Interviewer: The surface our binder covers is a patch of strands edged by acidic loops on Immunity protein 8, from Amycolatopsis.

The target sequence: MKPKVRYFDAVDADLDDFSPEDPEDFWVPIQVIVGPADDAKAEELIQFTVCTPKALQAAVAREGFLMGRSLVIVDSADMVRIKEFITTEIEKIEAPTYAGVGVQLAWLGNFEFEDNAIS

The starting minibinder, 70 residues long: QDYEEIFERYEELIEAGENGELSFEELKAAYKEAIREKVEHGKESPELKKYYRQILALLRDLIAEARRRQ

A model of the two together, with the target as the first chain:
Amino acid sequence: MKPKVRYFDAVDADLDDFSPEDPEDFWVPIQVIVGPADDAKAEELIQFTVCTPKALQAAVAREGFLMGRSLVIVDSADMVRIKEFITTEIEKIEAPTYAGVGVQLAWLGNFEFEDNAIS
Amino acid sequence: QDYEEIFERYEELIEAGENGELSFEELKAAYKEAIREKVEHGKESPELKKYYRQILALLRDLIAEARRRQ
């Protein structure tokens, strides 16, 4: 069984017009809606934080340490390429059951609001 | 779609969430539904897109609060 990416969204940015003030310095949580390839009605949410090395350095300076789970580290503000990368990584997943797909999604990002393990 | 109906529905939803009347599971479901509606309707209206972003920000805070109570 395989997941399908349905759509992307962000609360803190407009992904259709993504123009950060500094394209080398941004930190954007992105929500991705996914679901079983064979059931268009089932939807799950996986969150990533898309960030640049400069923004990550600033985050480490503030926090001291980060586990680094659910990060997508990028060198540009090219949202089309970022979405393509995330889609490719999600849609590589395959397991005998959809519960097994969910386990792999949870390794990849913050799946279905289970963020306690990260934050 | 009737924008007044959308506004009224989310006003009631947010009020219920702020009063502690929605479970963690109900808030998560509402969040995903709001994303779906934003993607579906936001193409037609920049004002609706902005409205949904505000609703999602409020629901995010309510979800975080509900998670701490579990």

How do they meet?

Designer: The binder's second helix lies across the target's Tyr7, Ile33 and Leu45. Its third helix reaches the target loops around Asp12 and Phe113. All structures and outcomes here come from computation, not experiment. Each variant is compared with the parent sequence, meaning the best design so far.

Interviewer: What is the expected binding outcome of K28Q+V39R?

Designer: Probably unchanged binding, so the parent stays. Both sites are on the second helix. Gln28 rests on the target's Phe113 as lysine did, and Arg39 takes over valine's contact with the target's Tyr7.

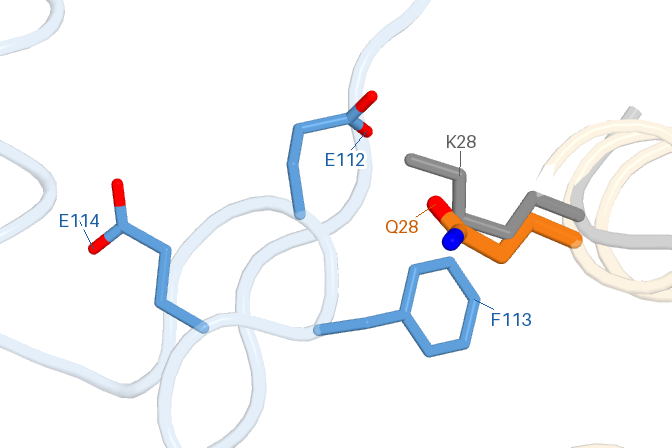
K28Q beside Glu112, Phe113 and Glu114, with the old side chain gray, the new one orange and target residues blue. These views use one predicted model apiece and draw its polar contacts as dashes; only those that persist from model to model count as bonds in the text.

Interviewer: If we swap in K32Y+A34V, does the binder hold on differently?

Designer: Yes, it is predicted to lose much of its hold. Lys32 forms a salt bridge with the target's Glu112 and a hydrogen bond to the backbone of its Glu43. Tyrosine touches more surface but makes neither bond, which likely matters more. Position 34 has no lasting target contact either way.

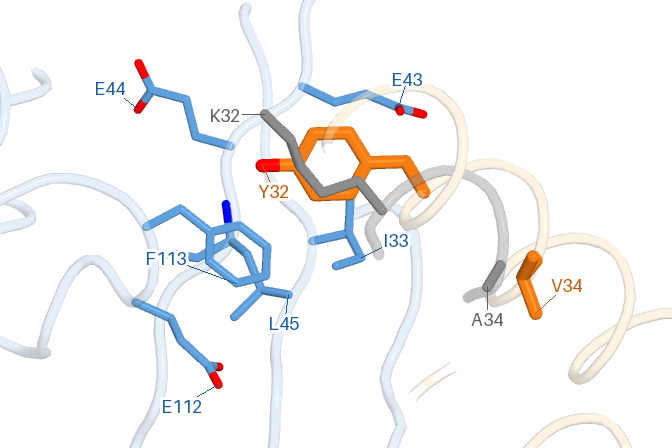
K32Y+A34V, with the target's Glu43, Leu45, Glu112 and Phe113.

Interviewer: Is F24L+K49E harmful or helpful to the complex?

Designer: Harmful, by prediction. Lys49, on the third helix, pairs with the target's Asp14 and Asp16. Glutamate replaces that attraction with a negative charge near Asp14. Leu24 also gives up phenylalanine's faint contact with the target's Phe113, so either mutation could contribute.

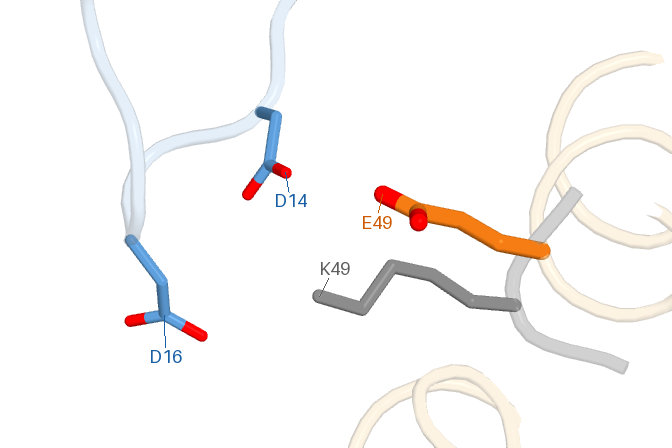
K49E near the target's Asp14 and Asp16.

Interviewer: Hypothetically, would H41Y+Y51R make binding worse or better?

Designer: Better, the predictions say, and this becomes the parent sequence. Neither position, on the second and third helices respectively, touches the target steadily before or after. The binder's Lys28 gains a salt bridge to the target's Glu112, but the contacts don't explain how these mutations help.

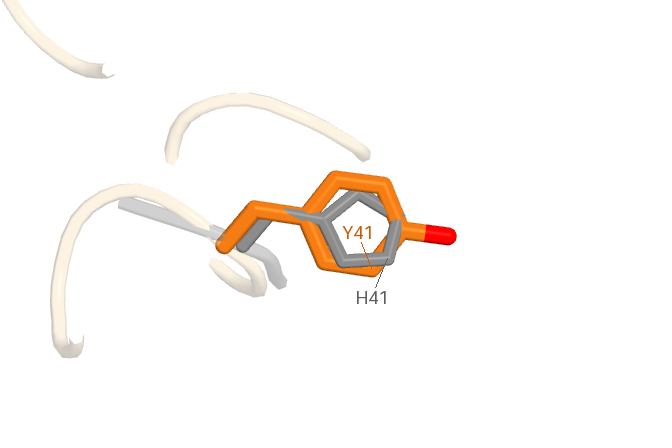
H41Y, with no target residue near enough to draw.

Interviewer: I need a binder at least as good as this parent. Does K38T+R60V clear that bar?

Designer: No, it is predicted to fall far short. Lys38 pairs with the target's Asp9 and hydrogen-bonds to its Ala10 backbone, while threonine only grazes Asp9. On the third helix, Arg60 reaches the target's Val11 and Asp12, and valine loses both. Short, neutral side chains seem poorly suited to this acidic edge.

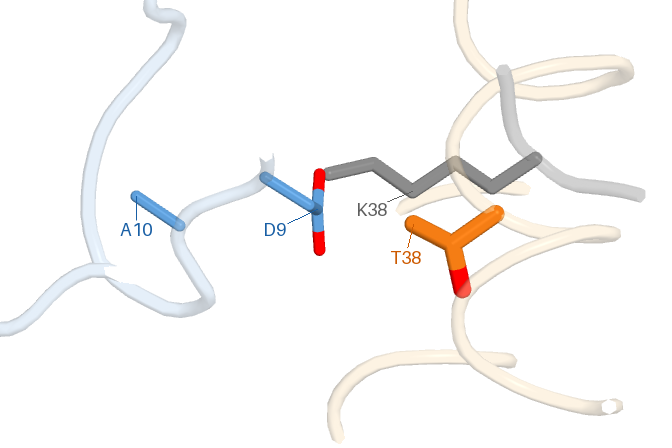
K38T beside the target's Asp9 and Ala10.

Interviewer: Is binding impaired by A57I+A64Y?

Designer: Not at all; predicted binding is enhanced, and both carry forward. These third-helix alanines scarcely reach the target. Ile57 now sits against the target's Val11, and Tyr64 against its Phe113 and Ala117. The added nonpolar contact plausibly outweighs the loss of the binder's Arg60 salt bridge to Asp12, though neither mutation can be credited alone.

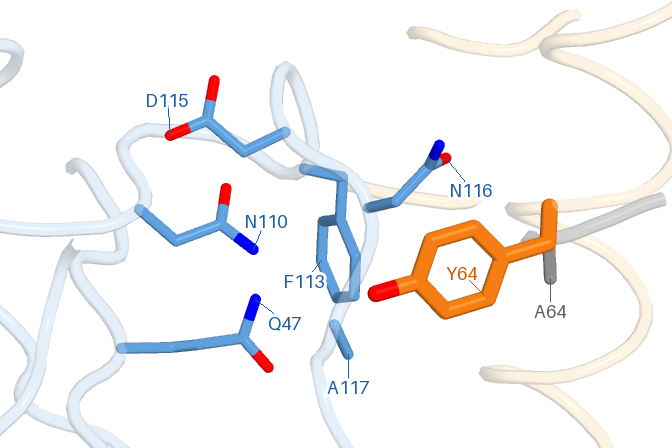
A64Y near the target's Phe113, Asn116 and Ala117.

Interviewer: What should we expect from K32W+I35M?

Designer: Probably much diminished binding. Tryptophan still covers the target's Ile33 and Leu45, but lacks Lys32's bonds to Glu112 and the Glu43 backbone. Met35 keeps isoleucine's contacts with the target's Asp9 and Ile33, trading Gln31 for Leu45. Since packing largely survives, I suspect the missing lysine.

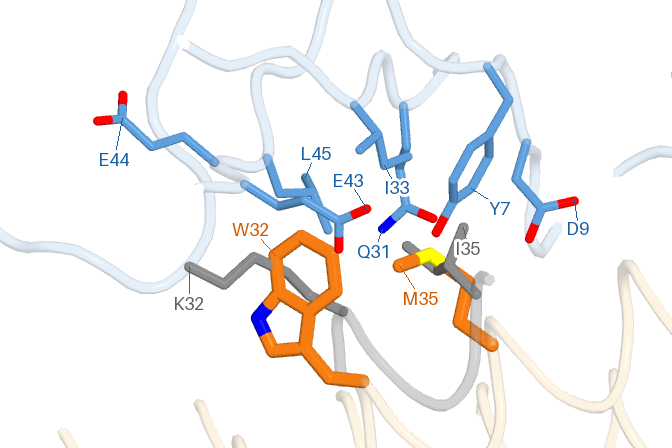
K32W+I35M, with the target's Asp9, Ile33, Glu43 and Leu45.

Interviewer: Does Y31D+I35P change the binder's hold?

Designer: Yes, the expected hold is far weaker, and no reliable bound arrangement emerges. In the parent, the binder's Tyr31 hydrogen-bonds to the target's Gln31 and lies against its Leu45 and Phe113, with Ile35 one helical turn along. Aspartate would bring charge to a largely nonpolar spot, and proline tends to break helices.

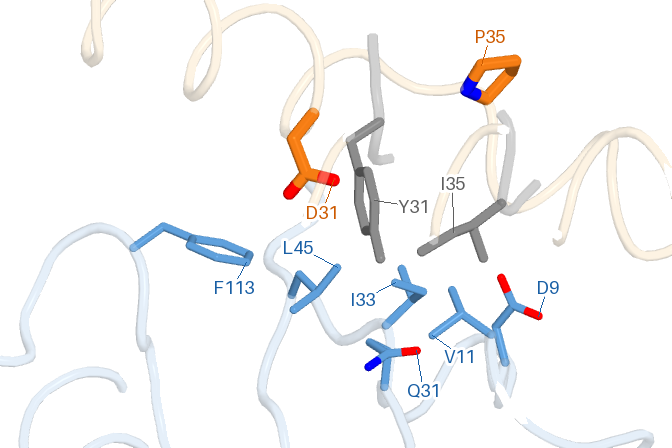
Y31D+I35P, with the target's Gln31, Ile33, Leu45 and Phe113.

Interviewer: Would F24Y+K28Q help or harm the complex?

Designer: The prediction is substantial harm. Tyr24 exchanges phenylalanine's packing against the target's Phe113 for a backbone hydrogen bond. Gln28 keeps touching Phe113, but both it and the binder's Lys32 are left without a salt bridge to the target's Glu112. K28Q was tolerated earlier alongside V39R, when Lys28 had no such bridge, so the cause could be that new context, Tyr24 or both.

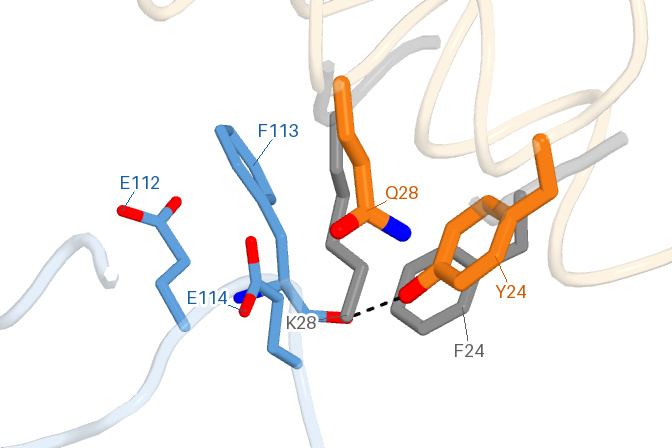
F24Y+K28Q beside the target's Glu112, Phe113 and Glu114.

Interviewer: Suppose we make E33D+Y64L. Worse or better?

Designer: Better in the model, giving a new parent sequence. The local contacts don't explain it: the binder's Asp33 comes near the like-charged Glu43 of the target, and Leu64 only brushes the target's Phe113, where tyrosine packed. Elsewhere, the binder's Phe24 and Lys28 gain packing and a salt bridge, respectively, with the target's Glu114, which may compensate.

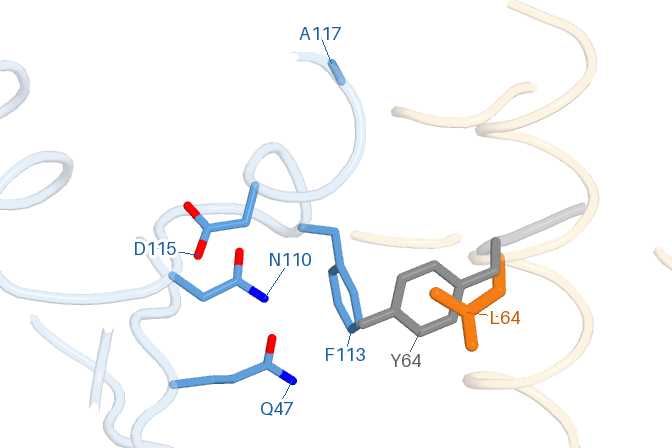
Y64L near the target's Phe113 and Ala117.

Interviewer: Does K32N+V39M at least match that parent?

Designer: No, its predicted binding is far below. Asparagine is polar but short and uncharged. It hardly reaches the target's Leu45 and loses Lys32's salt bridge and backbone bond. Met39 keeps valine's contact with the target's Tyr7 and adds Asp9, so position 32 is the likelier cause.

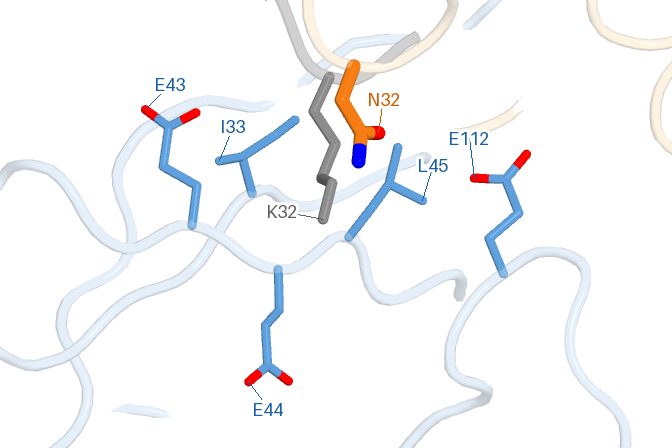
K32N, with the target's Glu43, Leu45 and Glu112.

Interviewer: Does K32F+R53V impair binding?

Designer: Yes, severely, according to the prediction. Phe32 lies on the target's Glu43, Glu44 and Leu45 without lysine's polar bonds. On the third helix, Arg53 hydrogen-bonds to the target's Val11 backbone and pairs with its Asp12, whereas valine just skims Val11. Both helices give up a charged anchor, and the costs can't be separated.

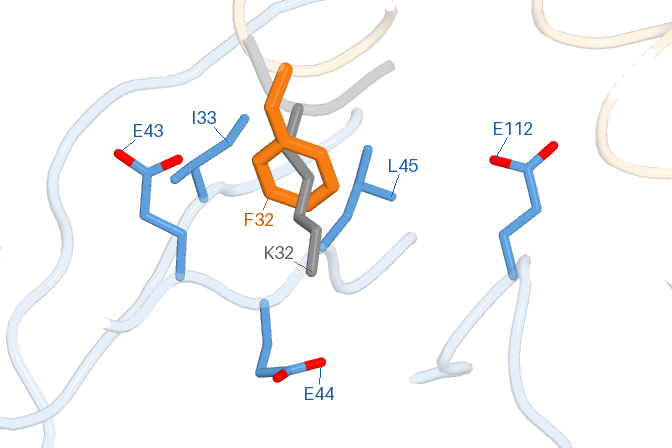
K32F, with the target's Glu43, Glu44, Leu45 and Glu112.

Interviewer: What outcome is expected for Y31S+K32Y?

Designer: Probably far weaker binding. Serine loses the contacts that the binder's Tyr31 makes with the target's Gln31, Leu45 and Phe113. Tyr32 does hydrogen-bond to the target's Glu112 this time, but a neutral hydroxyl may be a poor substitute for lysine's charge.

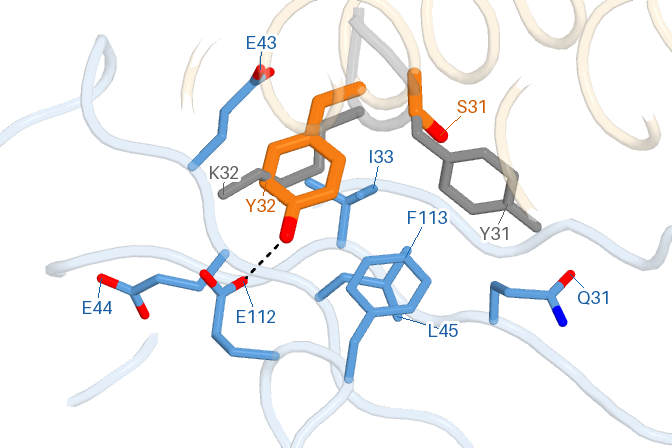
Y31S+K32Y, with the target's Gln31, Leu45, Glu112 and Phe113.

Interviewer: With F24H+V39L swapped in, is the hold any different?

Designer: Yes, the modelled hold drops sharply. Phe24 lies against the target's Phe113 and Glu114, while the smaller, more polar histidine makes only glancing contact with that loop. Leu39 still meets the target's Tyr7, but the binder's neighboring Glu40 loses its hydrogen bond to that tyrosine. Either change could matter.

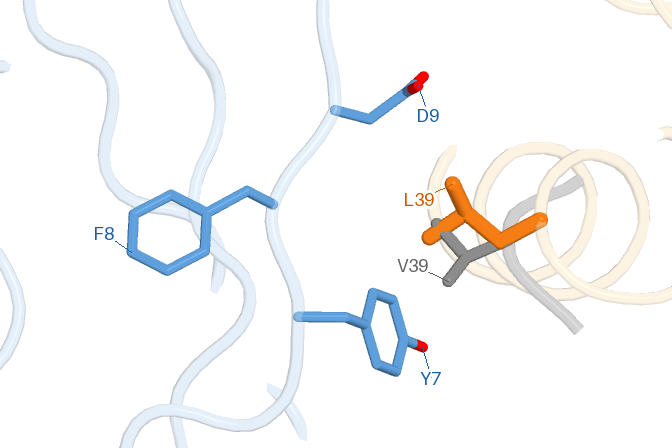
V39L beside the target's Tyr7, Phe8 and Asp9.

Interviewer: Is R36F+I63L helpful or harmful?

Designer: Very harmful, as computed. Phe36 keeps arginine's packing on the target's Tyr7 but cannot form its salt bridge to the target's Glu43. With the binder's Asp33 nearby, that positive charge may be especially useful. On the third helix, Leu63 touches the target's Phe113 as isoleucine did, though its different shape could also contribute.

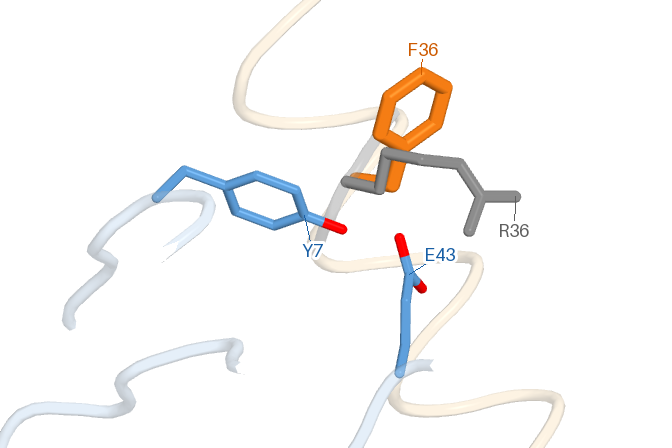
R36F, with the target's Tyr7 and Glu43.

Interviewer: Would V39W+E40A make for a better binder or a worse one?

Designer: Worse, in prediction. Tryptophan meets the target's Tyr7 as valine did, gaining no new partner for its bulk. Glu40 both hydrogen-bonds to Tyr7 and rests against it, and alanine does neither, which plausibly accounts for some of the decline.

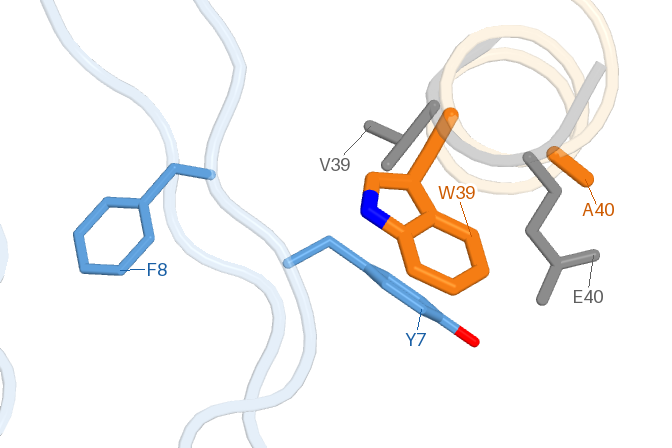
V39W+E40A near the target's Tyr7 and Phe8.

Interviewer: Is F24I+R60I at least as good as the parent?

Designer: No, it is expected to bind far less well. Ile24 loses phenylalanine's contacts with the target's Phe113 and Glu114. Arg60 is only marginally engaged in this parent, and isoleucine there gains packing on Phe113. That points toward the lost ring at position 24, without isolating it.

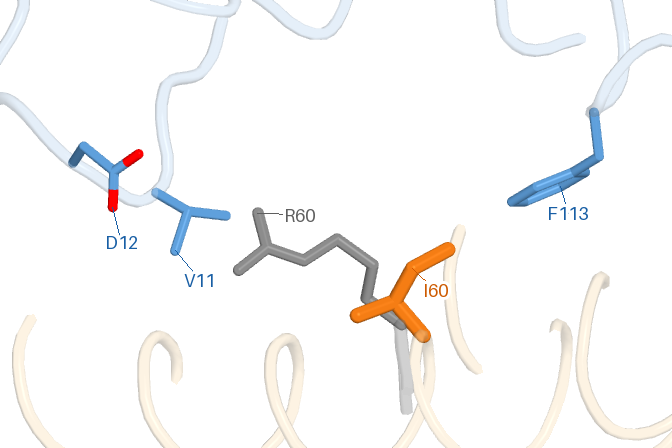
R60I, with the target's Val11, Asp12 and Phe113.

Interviewer: Which design comes out best overall?

Designer: The one carrying H41Y+Y51R, A57I and E33D+Y64L, with leucine replacing the interim Tyr64. It is predicted to bind far better than the start, with a confidently modelled interface.

Its sequence: QDYEEIFERYEELIEAGENGELSFEELKAAYKDAIREKVEYGKESPELKKRYRQILILLRDLILEARRRQ

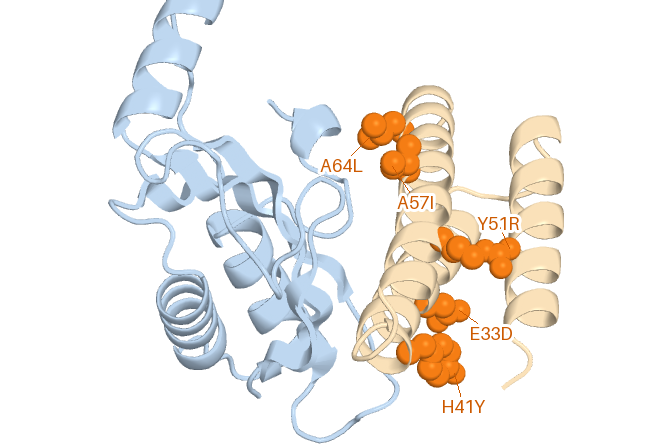
The final complex, target pale blue and binder pale orange, with side chains that differ from the start as orange spheres.

Interviewer: So what does this target want from a binder?

Designer: The predictions favor nonpolar packing bordered by long, positive side chains. For packing, they favor the binder's Tyr31 and Ile35 over the target's strands, Phe24 and Ile63 against its Phe113, and Ile57 on its Val11. The binder's Val39 and Glu40 attend to the target's Tyr7.

For charge, the best-supported choice is the binder's Lys32, which combines packing, a backbone hydrogen bond and a salt bridge. Every variant replacing it is predicted to be far worse. The binder's Lys28 pairs with the target's Glu112 and Glu114, Arg36 with Glu43, Lys38 with Asp9, Lys49 with Asp14 and Asp16, and Arg53 with Asp12.

The predictions argue against trading those charges for aromatic, short or acidic residues, replacing Phe24 or Tyr31, or putting proline in the second helix. Because the mutations come in pairs, each individual preference remains an inference.